# Reading a Binder Interface: a Minibinder Against a Hookworm DUF4440 Protein

## The target and its site

The target was a DUF4440 domain-containing protein from the hookworm *Necator americanus*; the sequence used may be a single domain of it.

Target sequence: MGSSPEAKSILAPLILEMKESLEEGNIDKIAAFYDPDAVFIEIGKSGVWGKEIKPKLMEWDQRLGKTTYKPTEEKYEMAGDYIIITMNVDVKSEKMGDIKMKITQIWRKSNNTYLIMHDEFAVL

The site lay mostly on the target's strands. It mixed nonpolar and aromatic residues (V39, I41, V48, W49, Y82, I84, I106, M117) with charged ones: acidic D37, E52, E77 and E120, and basic K75, K102 and R108. A binder there had to supply both greasy surface and well-placed charge.

The binder was a minibinder of 66 residues. Helix 1 and helix 2 made most of its contacts, with a loop between them.

Starting design: MRTDEEIKAIIKEYVPIQIILALVSKRNGEPYTREEVRFFFEVQGKKIGLSDEEIDDLVDLVMKAV

Predicted structure:
């Protein structure tokens, strides 16, 4: 099944902004995309939620150093107030080299924007 | 500071989120196992001492819907 054009129209600008925040290493901007009760999971490795997400983001930022992120194969779906995105991401990391990730996120409508409720990824 | 009751309500709000995830993953040919769904609920639930029975009930709701 293909991607939802409506979901893509809404979420693609937010994905771009998050990509830019990640590449800046701006932890406060990155953290602001997450709902206060969000869940952040490295599949098969770990999971944290809520206030534990920001320290986990800081940990990854330090491990990776300077980065560029290239999302590919994005699939967008809408389910009521939720948008689901699945994507592969090619990461060029100063400290870790070339990394490929598979990411699945659920975003929920919140006022005039969307926030991440569930963020899971696997390093491939 | 959130109470245990407030946290339980938040965890229950994740049932529809996990159902959506499980349905999407199944359609993409990568269905979640019961153990993977259980892990998600354990991330939030272990901090407030949910019983194995309470966690199993949440997991059952998700698995029944898929």

Every structure and every binding effect described here was computed; none was measured at the bench.

Each variant was built on the running best, which at first was the starting design.

## Helix 1, the connecting loop and V43

The first variant was Q18L + L21F + V43T. In helix 1, the binder's Q18 hydrogen-bonded to target H118, and L21 lay against I106 and H118. In helix 2, V43 sat among target V39, G47, V48 and W49. Predicted affinity decreased by a large margin, and the running best stayed as it was. The model could not place this complex reliably, so the new contacts could not be read and the cause stayed open.

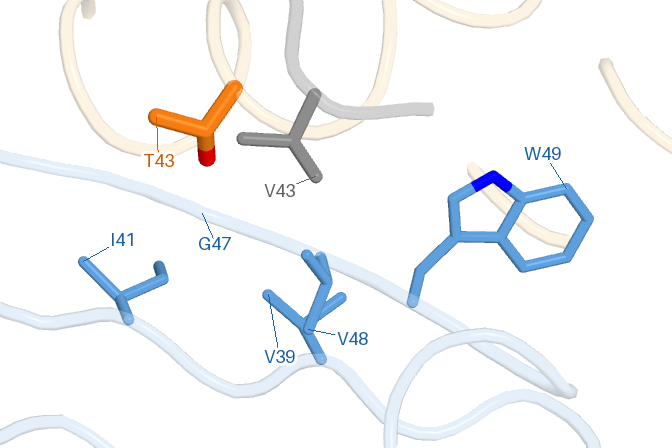
The V43T mutation, with the old side chain in gray, the new one in orange and target residues V39, I41, G47, V48 and W49 in blue. Only one of the repeated predictions is pictured each time, with dashes for its possible hydrogen bonds; the discussion ignores those that don't recur across predictions.

The next variant was P16K + Q18L + Y32K. P16, in helix 1, had no lasting contact with the target; Q18 still hydrogen-bonded to H118; and Y32, in the loop, hydrogen-bonded to target E120. Predicted affinity increased, and all three mutations were carried forward. K32 now formed a salt bridge with E120, while K16 and L18 only grazed Y82 and H118. A positive charge facing the acidic E120 probably helped, though the three mutations were not separated.

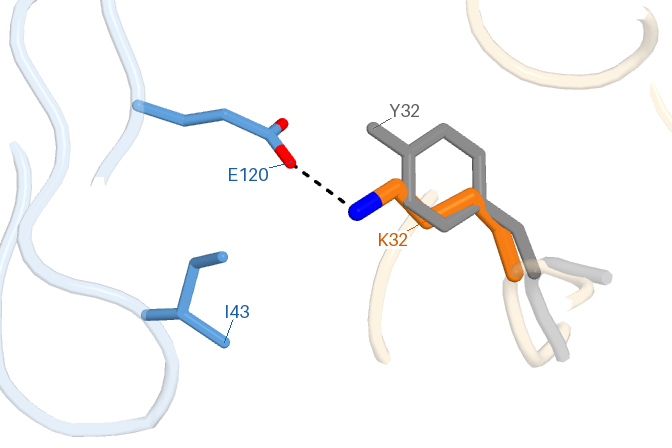
The Y32K mutation beside target residues I43 and E120.

## Helix 2 against W49 and its neighbors

The variant F39H + V43K changed two helix 2 residues. F39 lay against target S46 and G47, and V43 still filled the space between V39, G47, V48 and W49. The result was a large decrease in predicted affinity, so neither mutation was kept. H39 lost its hold on the target, and K43 made only slight contact with S46 and G47. A charged lysine was likely a poor match for the largely nonpolar surroundings of V43.

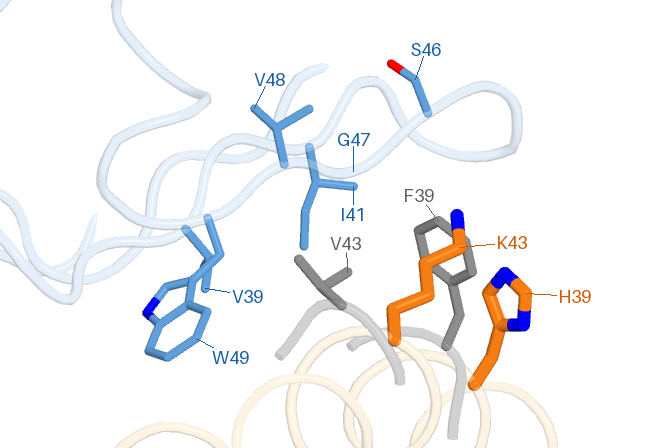
The V43K and F39H mutations, with target residues V39, I41, S46, G47, V48 and W49.

R2A + Y14D + Q44E came next. The binder's R2 formed a salt bridge with target D37 and hydrogen-bonded to the backbone of P36. Y14 lay against V39 and hydrogen-bonded to H118, and Q44 rested on W49. Predicted affinity decreased, leaving the running best unchanged. A2 and D14 no longer held the target, and E44 only skimmed D37 and V39. Removing a positive charge and adding two negative ones near the acidic D37 may have been unfavorable.

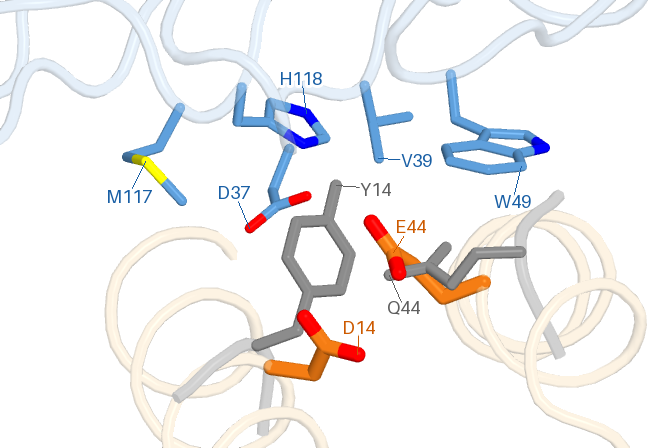
The Y14D and Q44E mutations, with target residues D37, V39, W49, M117 and H118.

Y14F + F39Q + V43Y returned to three of these positions, whose contacts in the running best were those just described. Again predicted affinity decreased strongly, and the variant was set aside. F14 moved onto W49 without the hydrogen bond to H118, Q39 had no lasting contact, and Y43 touched I41, S46 and G47 but not V39, V48 or W49. Tyrosine is much bulkier than valine, which may be why Y43 did not occupy the same space.

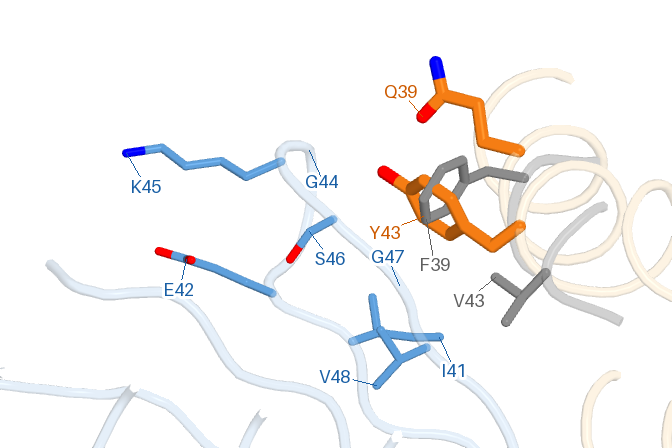
The V43Y and F39Q mutations, with target residues I41, E42, G44, K45, S46, G47 and V48.

The variant L23K + Q44P + I48L combined a helix 1 residue that had no lasting target contact, L23, with two helix 2 residues that both lay against W49. Predicted affinity increased, and the three mutations joined the running best. P44 touched V39 as well as W49, L48 stayed on W49, and K23 remained without a lasting contact. Y14, itself unchanged, now hydrogen-bonded to W49 and to the backbone of D37. Trading polar glutamine for nonpolar proline beside V39 and W49 may have contributed, but no single mutation could be credited.

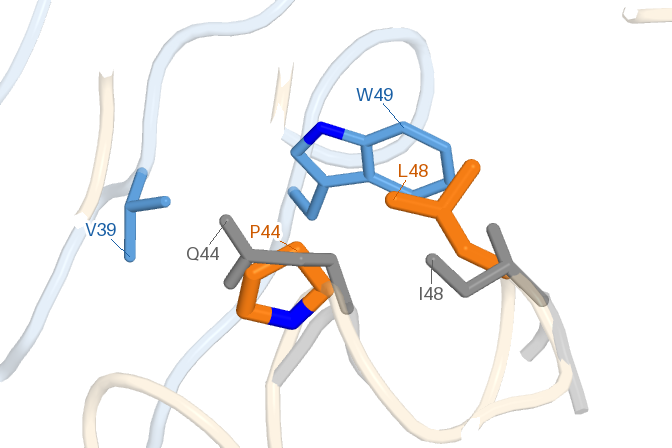
The Q44P and I48L mutations beside target residues V39 and W49.

In L18T + V43M, the first mutation replaced a leucine that just reached target H118, and the second replaced the valine among V39, G47, V48 and W49. Predicted affinity decreased, so L18 and V43 were retained. T18 had no lasting contact. M43 gained I41 but lost W49, and elsewhere P44 lost V39 and I20 lost A79. Methionine is longer and more flexible than valine, which perhaps suited this spot less well.

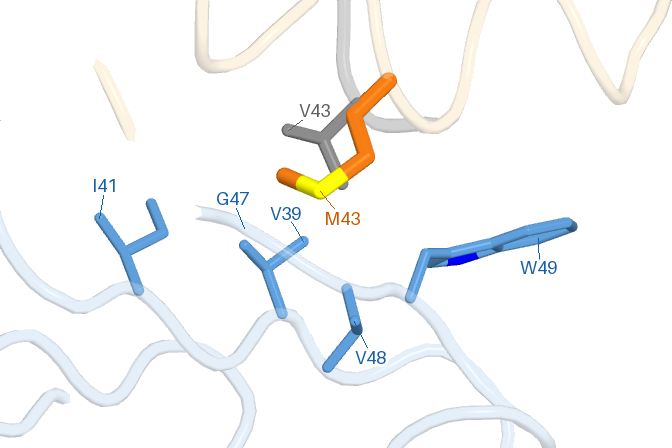
The V43M mutation, with target residues V39, I41, G47, V48 and W49.

## The H118–E120 edge and the R108 charge pair

The variant L21V + E30Q + F40H spanned both helices and the loop. L21 lay against target I106, H118 and E120; E30 formed a salt bridge with K102; and F40 covered I41 and H118. Predicted affinity stayed about the same, and the running best was not replaced. V21 kept I106 and H118 but not E120, Q30 lost the tie to K102, and H40 kept its neighbors while adding a hydrogen bond to E120. The lost charge pair and the new hydrogen bond may have roughly offset each other.

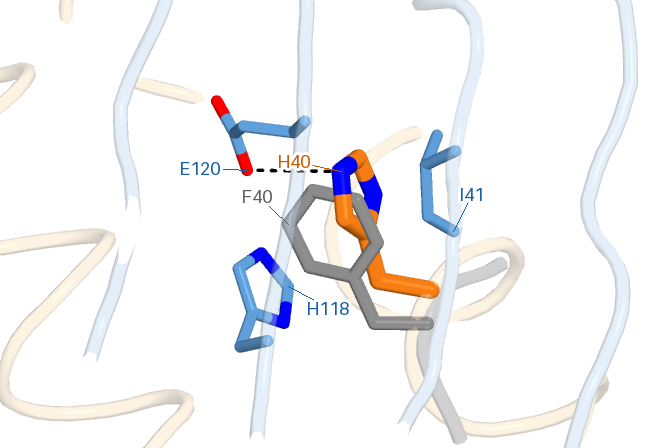
The F40H mutation, with target residues I41, H118 and E120.

Next was E13F + V43I. The binder's E13, in helix 1, formed a salt bridge with target R108, hydrogen-bonded to Y82 and also lay against M117; V43 kept its usual four neighbors. A large decrease in predicted affinity followed, and both mutations were dropped. F13 still touched Y82, R108 and M117, and I43 held all of the valine's contacts and added I41. Since phenylalanine carries no charge, the lost pairing with R108 is a plausible cause, although V43I was never tested apart from it.

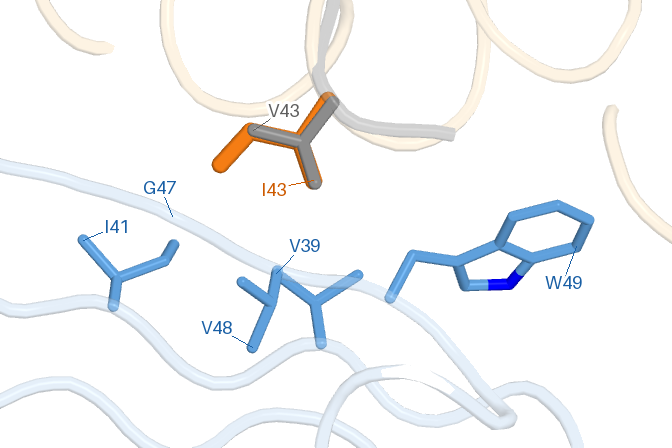
The V43I mutation, with target residues V39, I41, G47, V48 and W49.

Y14A + L48F altered one residue in each helix. Y14 hydrogen-bonded to W49 and to the backbone of D37 and lay against M117, while L48 rested on W49. Predicted affinity decreased, and the original pair remained. A14 had no lasting contact, whereas F48 still met W49. Alanine is small and has no hydroxyl, so it could not replace what tyrosine's side chain had offered.

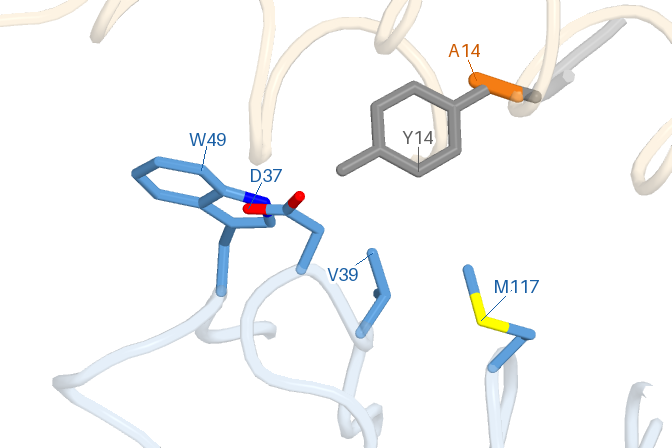
The Y14A mutation, with target residues D37, V39, W49 and M117.

The variant E13I + L21M revisited E13, with its ties to R108, Y82 and M117, and L21, which touched I106, H118 and E120. Once more predicted affinity decreased, and the running best stood. I13 touched only R108, without a salt bridge, while M21 kept all of the leucine's contacts and added T104. Isoleucine, being nonpolar, could not pair with the charge on R108, and this probably mattered.

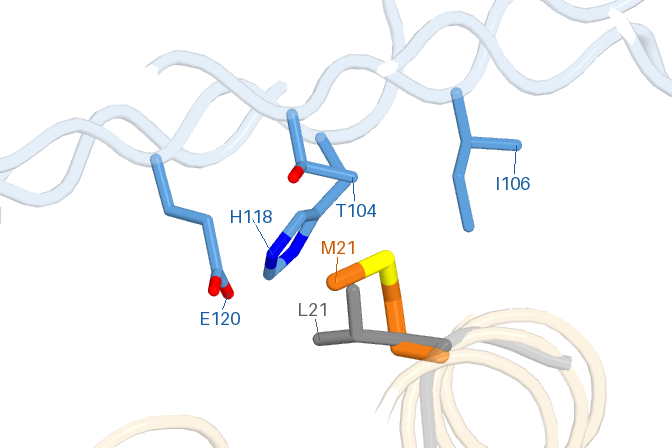
The L21M mutation, with target residues T104, I106, H118 and E120.

E13D + R27H kept an acid at position 13 but shortened it, and replaced an arginine that formed a salt bridge with target E77. The change brought a decrease in predicted affinity, so neither mutation was adopted. D13 preserved the salt bridge to R108 but lost Y82 and M117, and H27 lost E77. Aspartate's shorter side chain may have reached less of the site, but R27H could also account for the drop.

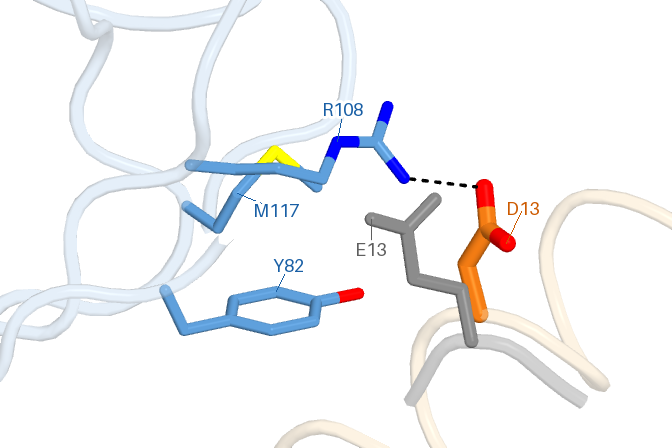
The E13D mutation, with target residues Y82, R108 and M117.

## Outlying positions and the charged ends of the site

S25M + V59T changed a helix 1 residue and a helix 3 residue, neither of which had a lasting contact with the target. Predicted affinity increased, and both mutations were carried forward. M25 only brushed T104, and T59 stayed clear of the target. The contacts do not explain the gain.

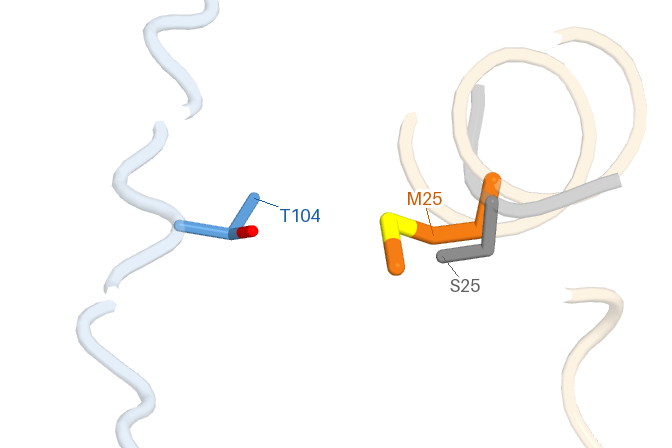
The S25M mutation beside target residue T104.

K32S + K47Q addressed two lysines. K32, in the loop, formed a salt bridge with target E120; K47, in helix 2, formed one with E52 and also lay against W49. Predicted affinity decreased, and both lysines were kept. S32 had no lasting contact, and Q47 held W49 but not the salt bridge. Neither serine nor uncharged glutamine could replace the lost charge pairs, which likely explains at least part of the drop.

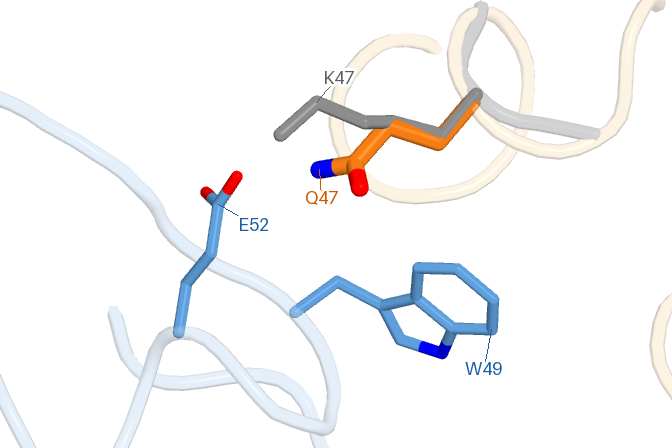
The K47Q mutation beside target residues W49 and E52.

The variant I20M + K47F + L48V began in helix 1, where I20 lay against target A79, Y82 and I84. K47 had its salt bridge to E52 and its contact with W49, and L48 also met W49. Predicted affinity decreased by a wide margin, and the running best was unaltered. M20 kept only Y82, F47 touched W49 and E52 without a salt bridge, and V48 lost W49. Valine is smaller than leucine, which may explain that last loss, but the overall drop cannot be assigned to one mutation.

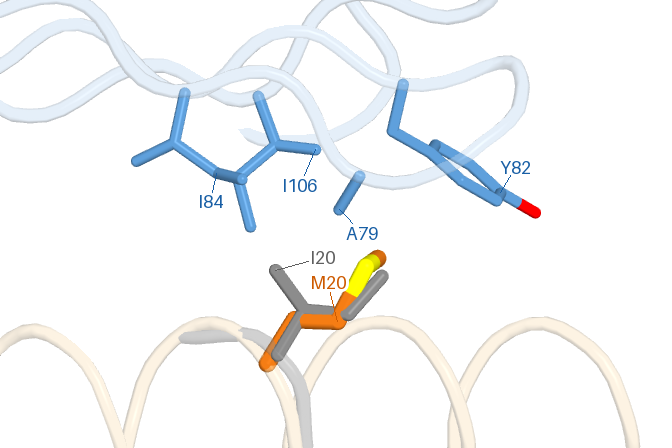
The I20M mutation, with target residues A79, Y82, I84 and I106.

E13M + E36R + F39M combined three sites. E13 paired with R108 and hydrogen-bonded to Y82, E36 only grazed target I43, and F39 covered I41, S46 and G47. Predicted affinity fell sharply, and none of the three was kept. M13 reached only M117, M39 held only I41, and R36 formed a new salt bridge with E120. That added charge pair evidently did not compensate for the other changes, among them the loss of E13's negative charge opposite R108.

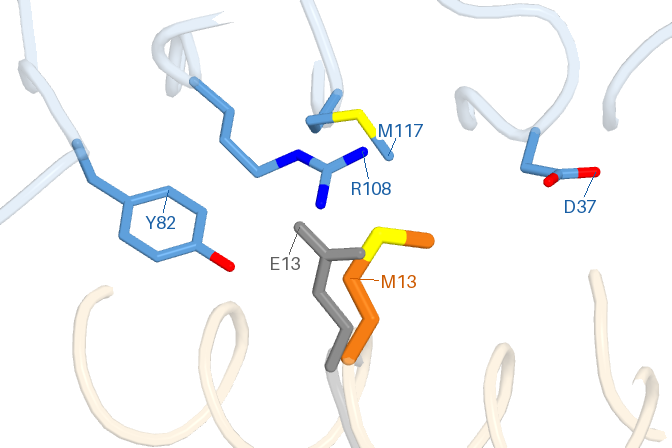
The E13M mutation, with target residues D37, Y82, R108 and M117.

I20V + E36M + P44L again involved I20, on A79, Y82 and I84, and E36, near I43, along with P44, which lay against V39 and W49. There was a large decrease in predicted affinity, and the running best held. The modelled complex was too uncertain to yield contacts, so the cause remained unresolved.

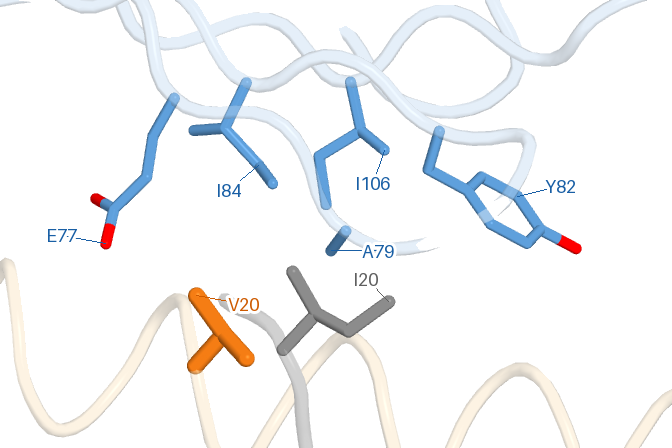
The I20V mutation, with target residues E77, A79, Y82, I84 and I106.

The overall best was therefore the design carrying P16K, Q18L, Y32K, L23K, Q44P, I48L, S25M and V59T. Its predicted affinity was far higher than that of the starting design.

Final design: MRTDEEIKAIIKEYVKILIILAKVMKRNGEPKTREEVRFFFEVPGKKLGLSDEEIDDLTDLVMKAV

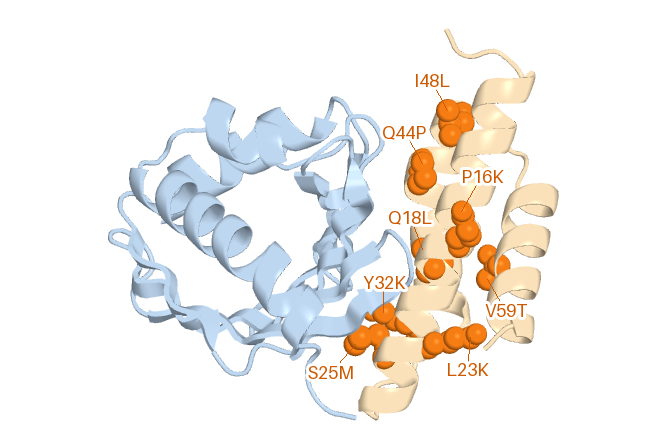
The whole final complex, with the target in pale blue, the binder in pale orange and the side chains that differ from the start as orange spheres.

## What this target wants from a binder

The predictions favored a nonpolar helix 2 surface against V39, G47, V48 and W49. V43 was the reference there: variants with threonine, lysine, tyrosine, methionine or isoleucine all fell, though always alongside other mutations, and isoleucine kept the contacts. F39 was best left aromatic, since histidine, glutamine and methionine each appeared in large decreases. Proline at 44 and leucine at 48 belonged to the best design, but their separate effects are unknown.

On helix 1, the predictions favored glutamate at 13, facing R108 and Y82. Nonpolar replacements lost the salt bridge, and aspartate kept it but lost other contacts. Tyrosine at 14 was favored over aspartate, phenylalanine and alanine, and isoleucine at 20 over methionine and valine, again only in combinations. Positions 21 and 40 looked more tolerant: L21V and F40H appeared together without a net change.

Charge was best placed opposite its partner: lysine at 32 for E120, lysine at 47 for E52, arginine at 2 for D37 and arginine at 27 for E77. The E30 pairing with K102 seemed less critical, since its loss came without a net drop.

What the predictions advised against was charge or extra bulk at V43, loss of the acid at E13, and added negative charge near D37. The gain with S25M + V59T is a reminder that contacts alone did not account for every result.